Scientist: The binder covers a mostly helical surface of Kineosporia DNA gyrase subunit A, where hydrophobic side chains lie among charged and polar ones.

The target sequence, possibly a single domain, is: MNETDIAEARQRLHILRGFEVAMSRRDEVFETVEAAADADEARTKLSERFDLSEHQAQAVLSLQISQWSTGMREWRTAEIARCEELLKGADPA

The starting 65-residue minibinder is: MRITIRLSYRPVKSPSGFEVYILTVIIKADDKKYYFVSFTDNAEDVIDQMEQLLKFGLEFVKKEQ

A model of the two together, with the target as the first chain:
């Protein structure tokens, strides 16, 4: 697996881990966004409140409502496992 | 400064059988690469989501300068 594949898998896993955090606390996510004046403020507040990277916070804000479905949760669980398996065989960064 | 941008997306099938599109933006600024990723299960939204991801990525790289 080449350097680009490893880096992409790491970023996919990073984003998916951010979704796990946010979706486990969904009421707090909506409360935080409702209190923000705009998307930039919402992203900052999400990053601070949930200890998310800027990229993770942006990804949470970009979630479509449909992505909260059970089917998407199953996909995220499968994709996390795939990313972890790919990274288990990779050299340390 | 020279910036190179690669945009790509690909479908991956969910366990339930529907497709999820994995969107990737790679930005190379000088000698450093930045990777940005997003996902959608709605094929109609791929282009808009890619644009949003690219805009976020470019702003992120600008702040890193």
């Amino acid at each position: 697996m080449n350097e680009t594949d490893i880096a992409e898998a790491r970023q996919r896993l990073h984003i998916l881990r951010g979704f796990e955090v946010a979706m486990s606390r969904r009421d707090e996510v909506f409360e935080t966004v409702e209190a923000a004046a705009d998307a930039d403020e919402a992203r900052t507040k999400l990053s601070e409140r949930f200890d998310l990277s800027e990229h993770q916070a942006q990804a949470v804000l970009s979630l479509q409502i449909s992505q909260w479905s059970t089917g998407m949760r199953e996909w995220r669980t499968a994709e996390i496992a795939r990313c972890e398996e790919l990274l288990k065989g990779a050299d340390p960064a | 400064m020279r910036i190179t941008i690669r945009l790509s997306y690909r479908p991956v099938k969910s366990p339930s059988g529907f497709e999820v599109y994995i969107l990737t933006v790679i930005i190379k600024a000088d000698d450093k690469k930045y990777y940005f990723v997003s996902f959608t299960d709605n094929a109609e939204d791929v282009i808009d989501q890619m644009e949003q991801l690219l805009k976020f990525g470019l702003e992120f790289v600008k702040k890193e300068q």

Colleague: It meets that surface with three strands, a helix and loops. Every structure and outcome here is computed, not measured.

Scientist: The first trial is Phe39→Leu, in the binder's third strand. Phe39 nestles against target Arg12, Ile15, Leu16, Phe19 and Trp75, with a backbone hydrogen bond to Gln67. What happens?

Colleague: Predicted affinity is far lower. Leucine keeps only Phe19 and Trp75, suggesting that it underfills a hydrophobic pocket.

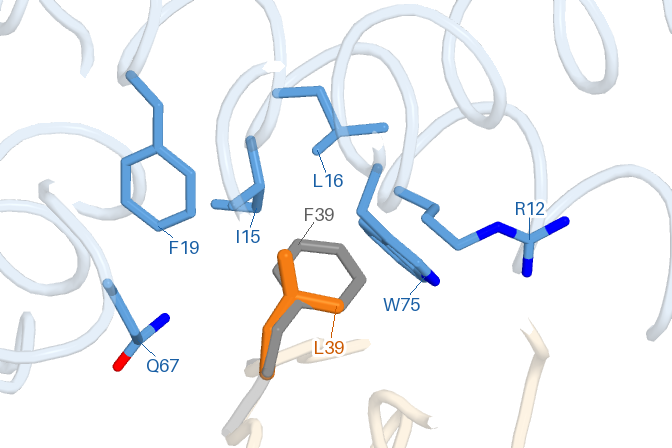
Phe39→Leu near target Ile15, Phe19 and Trp75, with the old side chain gray, the new orange and target residues blue. Throughout, dashed lines are the polar contacts of just the one model drawn; the description keeps to bonds found in a majority of the models.

Scientist: And Val20→Ala, in the second strand, where valine touches target Met72 and Trp75?

Colleague: The modelled interface improves, making this the best design so far. Alanine keeps both contacts, while binder Val12 and Phe18 gain contacts with Trp75, and binder Asp41 hydrogen-bonds to target Ser66. A smaller side chain may let its neighbours settle closer.

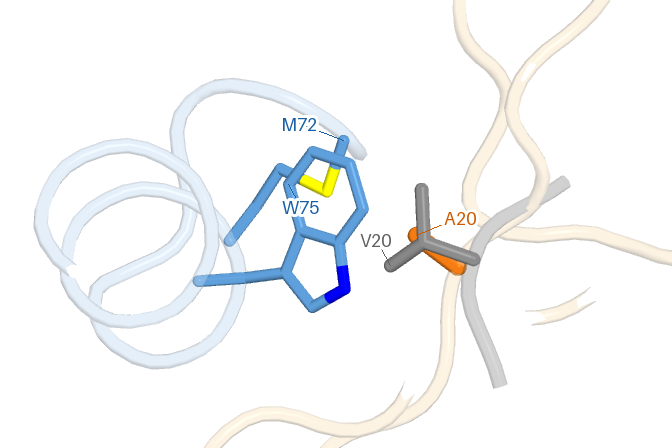
Val20→Ala beside target Met72 and Trp75.

Scientist: With Ala20 carried forward, what about Tyr35→Asn + Phe56→Thr? Third-strand Tyr35 lies against target Ala7, Glu8 and Gln11; helical Phe56 meets target Glu54, His55 and Gln58.

Colleague: It ranks far worse, and the binder cannot be placed reliably. Losing two rings probably removes substantial packing, though neither swap can be blamed individually.

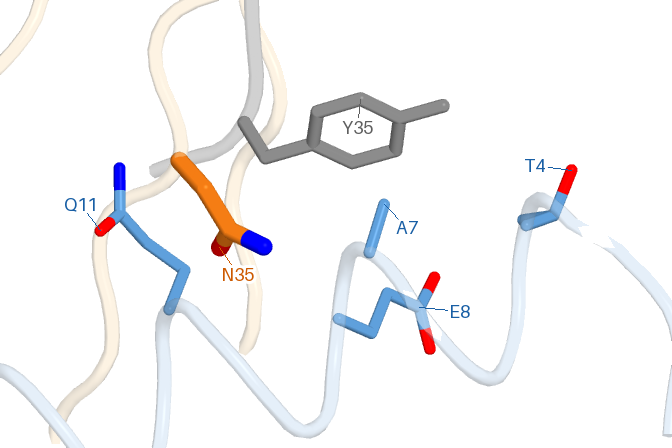
Tyr35→Asn beside target Ala7, Glu8 and Gln11.

Scientist: How about Phe18→Val + Phe39→Val? Second-strand Phe18 covers target Gly71, Met72 and Trp75, and Phe39 occupies the pocket.

Colleague: This is expected to be a weaker binder. Val18 loses Met72, and Val39 loses target Arg12, Ile15 and Leu16. Shorter reach at either position could be responsible.

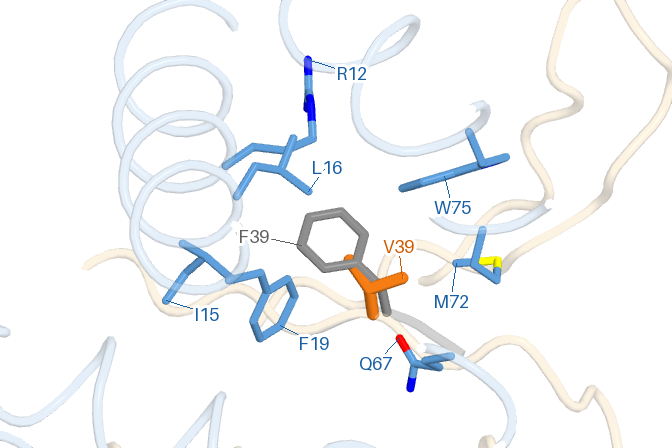
Phe39→Val among target Arg12, Ile15, Leu16 and Trp75.

Scientist: Third-strand Phe36 rests on target His55. What does Phe36→Trp do?

Colleague: The modelled interface deteriorates sharply. No dependable arrangement emerges; perhaps the double ring is too bulky here.

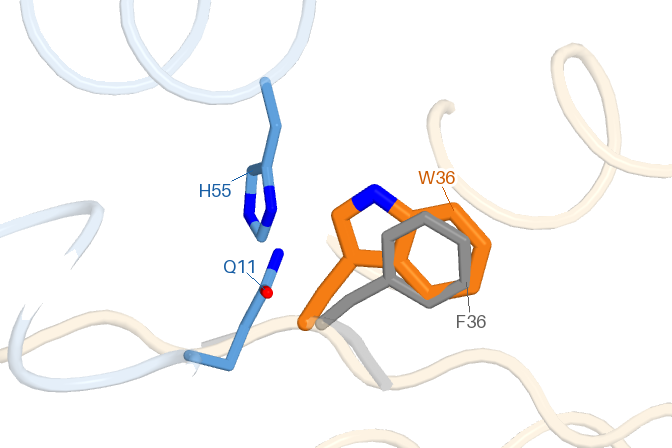
Phe36→Trp laid onto the earlier design's pose, near target Gln11 and His55.

Scientist: And Lys33→Glu + Phe36→Leu? On that same strand, Lys33 only grazes target Thr4, while Phe36 has its His55 contact.

Colleague: Predicted affinity is lower. Glu33 finds no steady partner, Leu36 still touches His55, and binder Val37 loses its backbone hydrogen bond to that histidine. Leucine may fit the histidine ring less well, but the charge reversal could also matter.

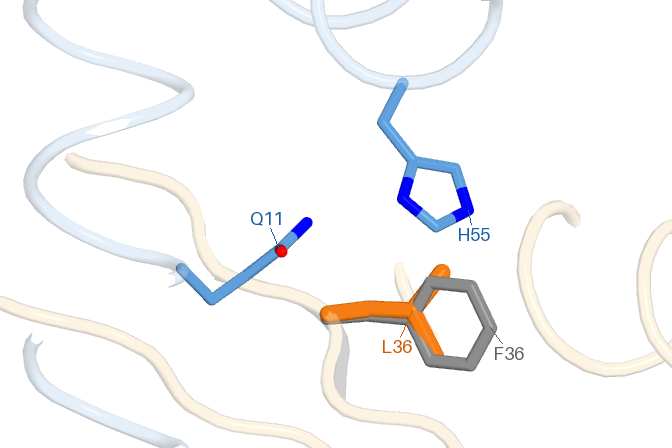
Phe36→Leu beside target Gln11 and His55.

Scientist: Phe39→Tyr adds a hydroxyl to the ring lying against target Ile15, Leu16 and Phe19. How does it fare?

Colleague: It ranks far below the best design so far, with no trustworthy placement. The pocket may lack room or a hydrogen-bond partner for the hydroxyl.

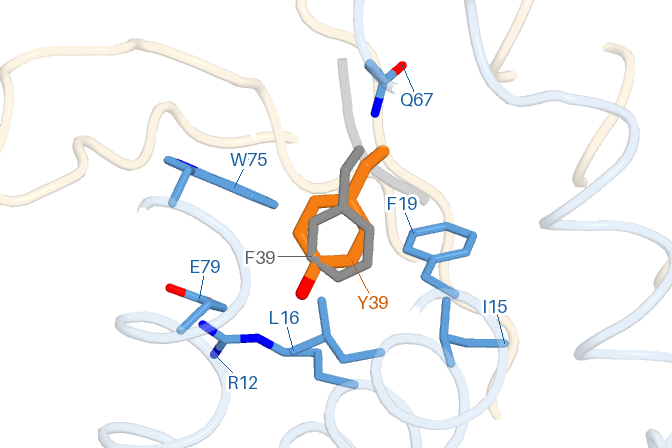
Phe39→Tyr among target Leu16, Phe19, Trp75 and Glu79.

Scientist: What about Val37→Tyr? This third-strand valine sits against target Gln11 and Arg12.

Colleague: A much weaker binder is expected. Its position on the target is uncertain, plausibly because a large ring cannot fit where compact valine does.

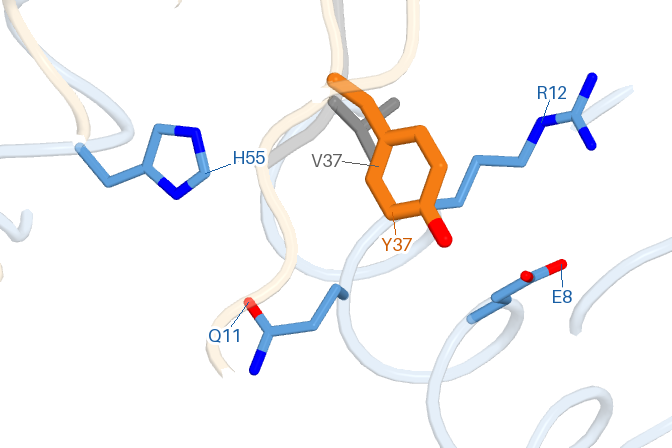
Val37→Tyr near target Gln11, Arg12 and His55.

Scientist: And Val37→Met, putting a flexible chain against the same target pair?

Colleague: Predicted affinity is far lower. Yet methionine keeps both contacts and the backbone bond to target His55, so the contacts do not explain the drop. Valine's branched shape, which favors strands, may matter.

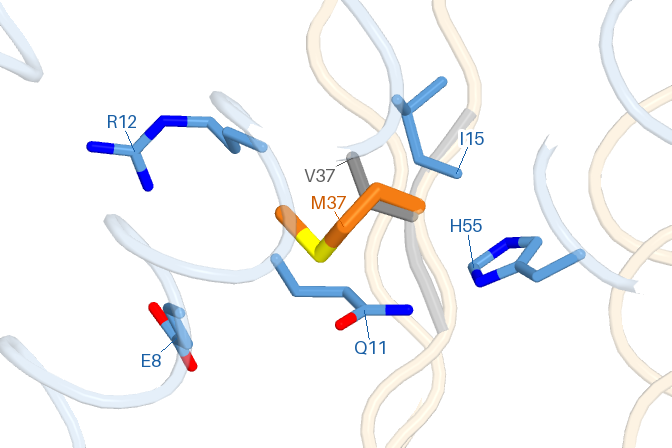
Val37→Met near target Gln11, Arg12 and Ile15.

Scientist: What follows from Ala20→Gly + Val37→Gln? Ala20 touches target Met72 and Trp75, and Val37 target Gln11 and Arg12.

Colleague: The pair ranks far worse and yields no convincing complex. Glycine could loosen its strand, and glutamine lacks valine's compact hydrophobic shape, but their effects cannot be separated.

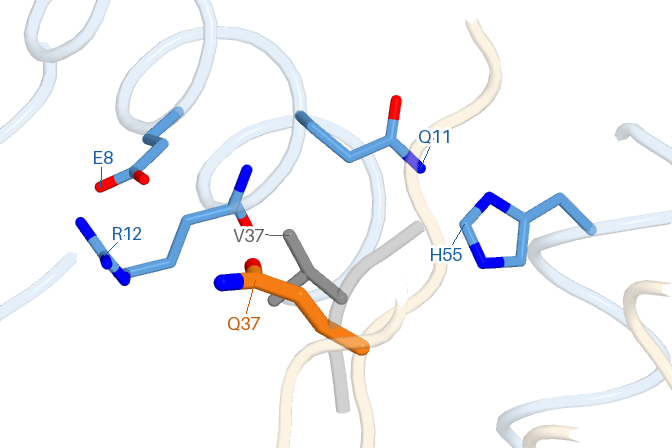
Val37→Gln near target Glu8, Gln11 and Arg12.

Scientist: And Glu19→Asp + Phe36→Met? Second-strand Glu19 just brushes target Trp75, while Phe36 leans on target His55.

Colleague: Together they are expected to reduce affinity. The contacts stay the same and offer no explanation, though a preference for phenylalanine at 36 would fit the tryptophan and leucine trials too.

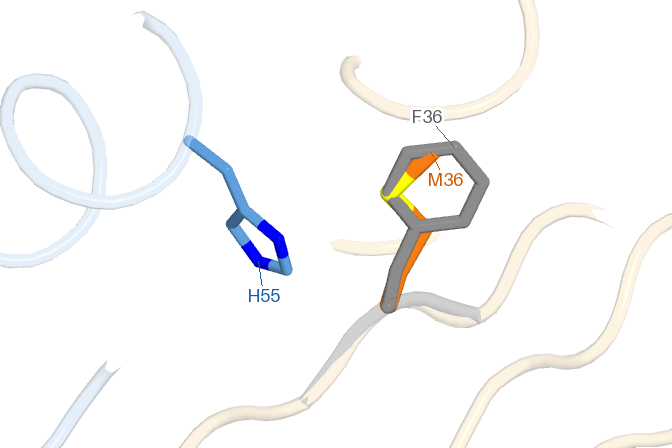
Phe36→Met beside target His55.

Scientist: How does Lys13→Leu + Phe39→Leu do? First-strand Lys13 skims target Trp75 and Arg82, and Phe39 fills the pocket.

Colleague: The modelled interface deteriorates greatly. Leu13 stays peripheral, while Leu39 touches target Phe19, Met72 and Trp75 but loses Arg12, Ile15, Leu16 and the Gln67 bond. Position 39 is the likely cause, since that swap alone was so costly in the starting design.

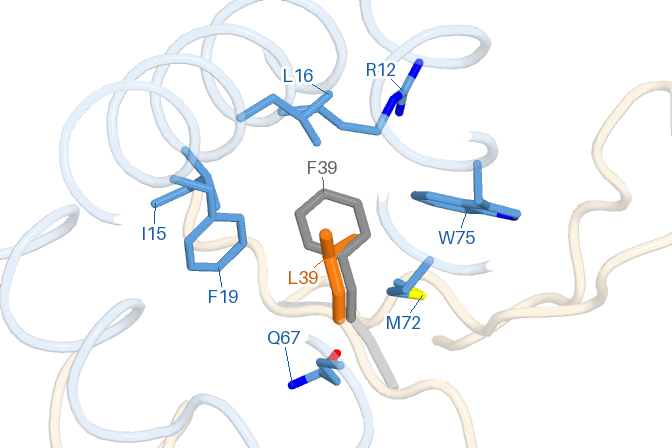
Phe39→Leu among target Phe19, Met72 and Trp75.

Scientist: What about Phe18→Met + Ala20→Val? Both existing residues touch target Met72 and Trp75, and Phe18 also reaches Gly71.

Colleague: That ranks worse. Met18 loses Trp75, and the hydrogen bonds to target His55 and Ser66 disappear. Restoring valine probably undoes the earlier gain, leaving methionine's share unclear.

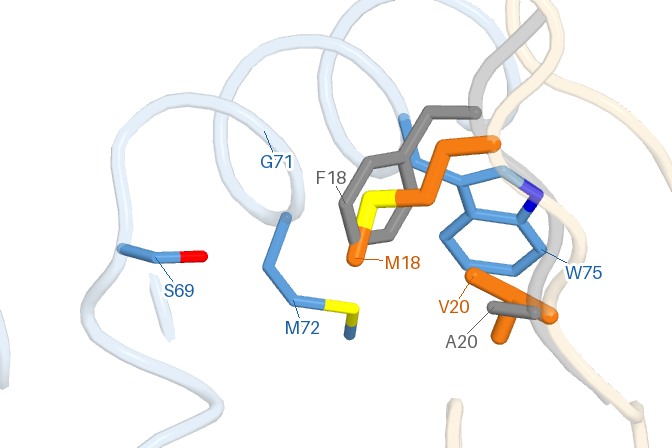
Phe18→Met + Ala20→Val beside target Gly71, Met72 and Trp75.

Scientist: Phe39→His changes the ring that spans the target pocket from Arg12 to Trp75. What is predicted?

Colleague: Much lower affinity is expected. Histidine keeps target Phe19 and Trp75, adding a contact with Arg76 and a hydrogen bond to Gln67, but loses Arg12, Ile15 and Leu16. The polar gain apparently cannot replace hydrophobic packing.

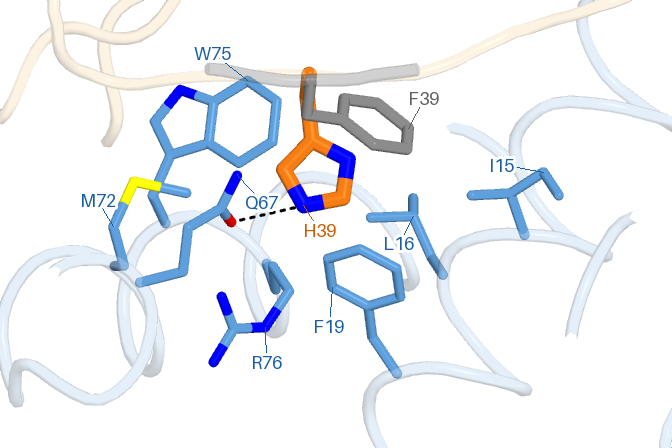
Phe39→His among target Phe19, Gln67, Trp75 and Arg76.

Scientist: And Phe39→Val alone, replacing the ring in that same pocket?

Colleague: The modelled interface deteriorates. Valine touches only target Trp75, again suggesting an underfilled pocket. The contacts do not explain why the penalty is milder than with leucine.

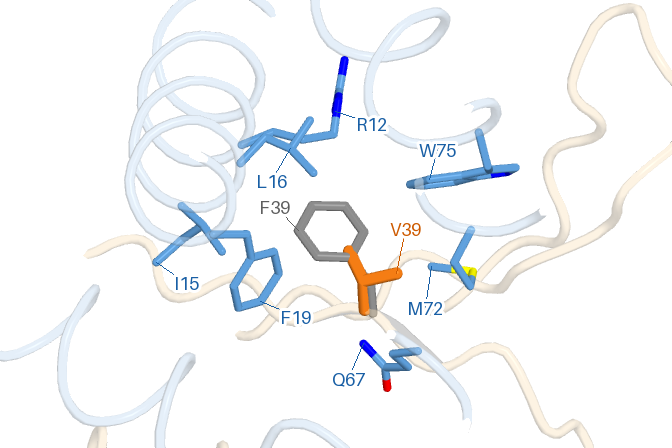
Phe39→Val among target Ile15, Phe19 and Trp75.

Scientist: What about Phe56→Tyr + Phe60→Tyr, in the binder's helix? Phe56 touches target Glu54, His55 and Gln58, and Phe60 touches Glu54.

Colleague: These swaps are expected to enhance affinity, and both are kept. Tyr56 gives up Glu54 but hydrogen-bonds to His55, and Tyr60 touches both residues. Binder Gln49 gains contact with target Gln64, although binder Val37 loses its backbone bond to His55. Tyrosine plausibly suits this polar patch by keeping a ring while adding a hydroxyl, though neither swap earns the credit alone.

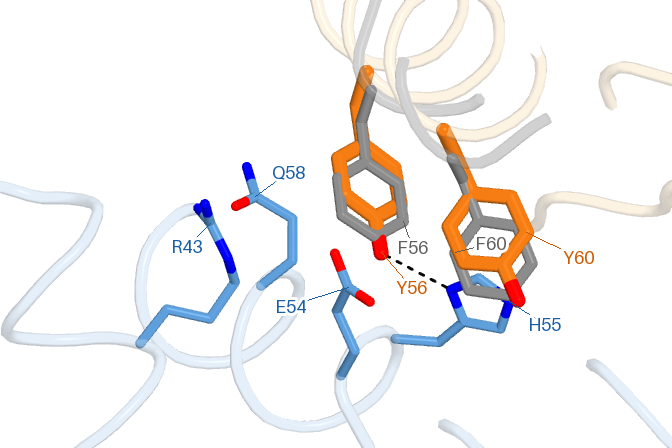
Phe56→Tyr + Phe60→Tyr beside target Glu54, His55 and Gln58.

Scientist: Which design is best overall?

Colleague: The one carrying Val20→Ala + Phe56→Tyr + Phe60→Tyr. It ranks far better than the start, and its interface is confidently predicted.

Its sequence is: MRITIRLSYRPVKSPSGFEAYILTVIIKADDKKYYFVSFTDNAEDVIDQMEQLLKYGLEYVKKEQ

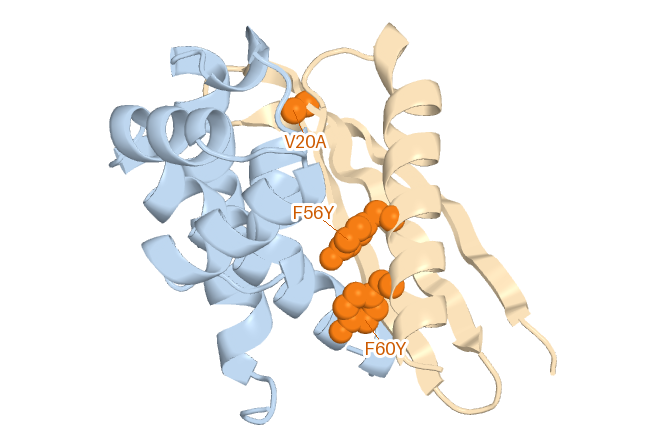
The final complex, with the target pale blue, the binder pale orange and side chains that differ from the start as orange spheres.

Scientist: So what does this target want from a binder?

Colleague: The predictions favor phenylalanine at binder position 39, filling the target pocket of Arg12, Ile15, Leu16, Phe19 and Trp75, with compact valine at 37 against target Gln11 and Arg12. They favor small alanine at 20 against target Met72 and Trp75, and the tyrosine pair at 56 and 60 on the polar patch around target His55. Binder Phe36 appears worth keeping, as do Phe18 and Tyr35, though those two changed only alongside other swaps. The models argue against smaller or more polar side chains at 39, longer or bulkier ones at 37, and tryptophan at 36.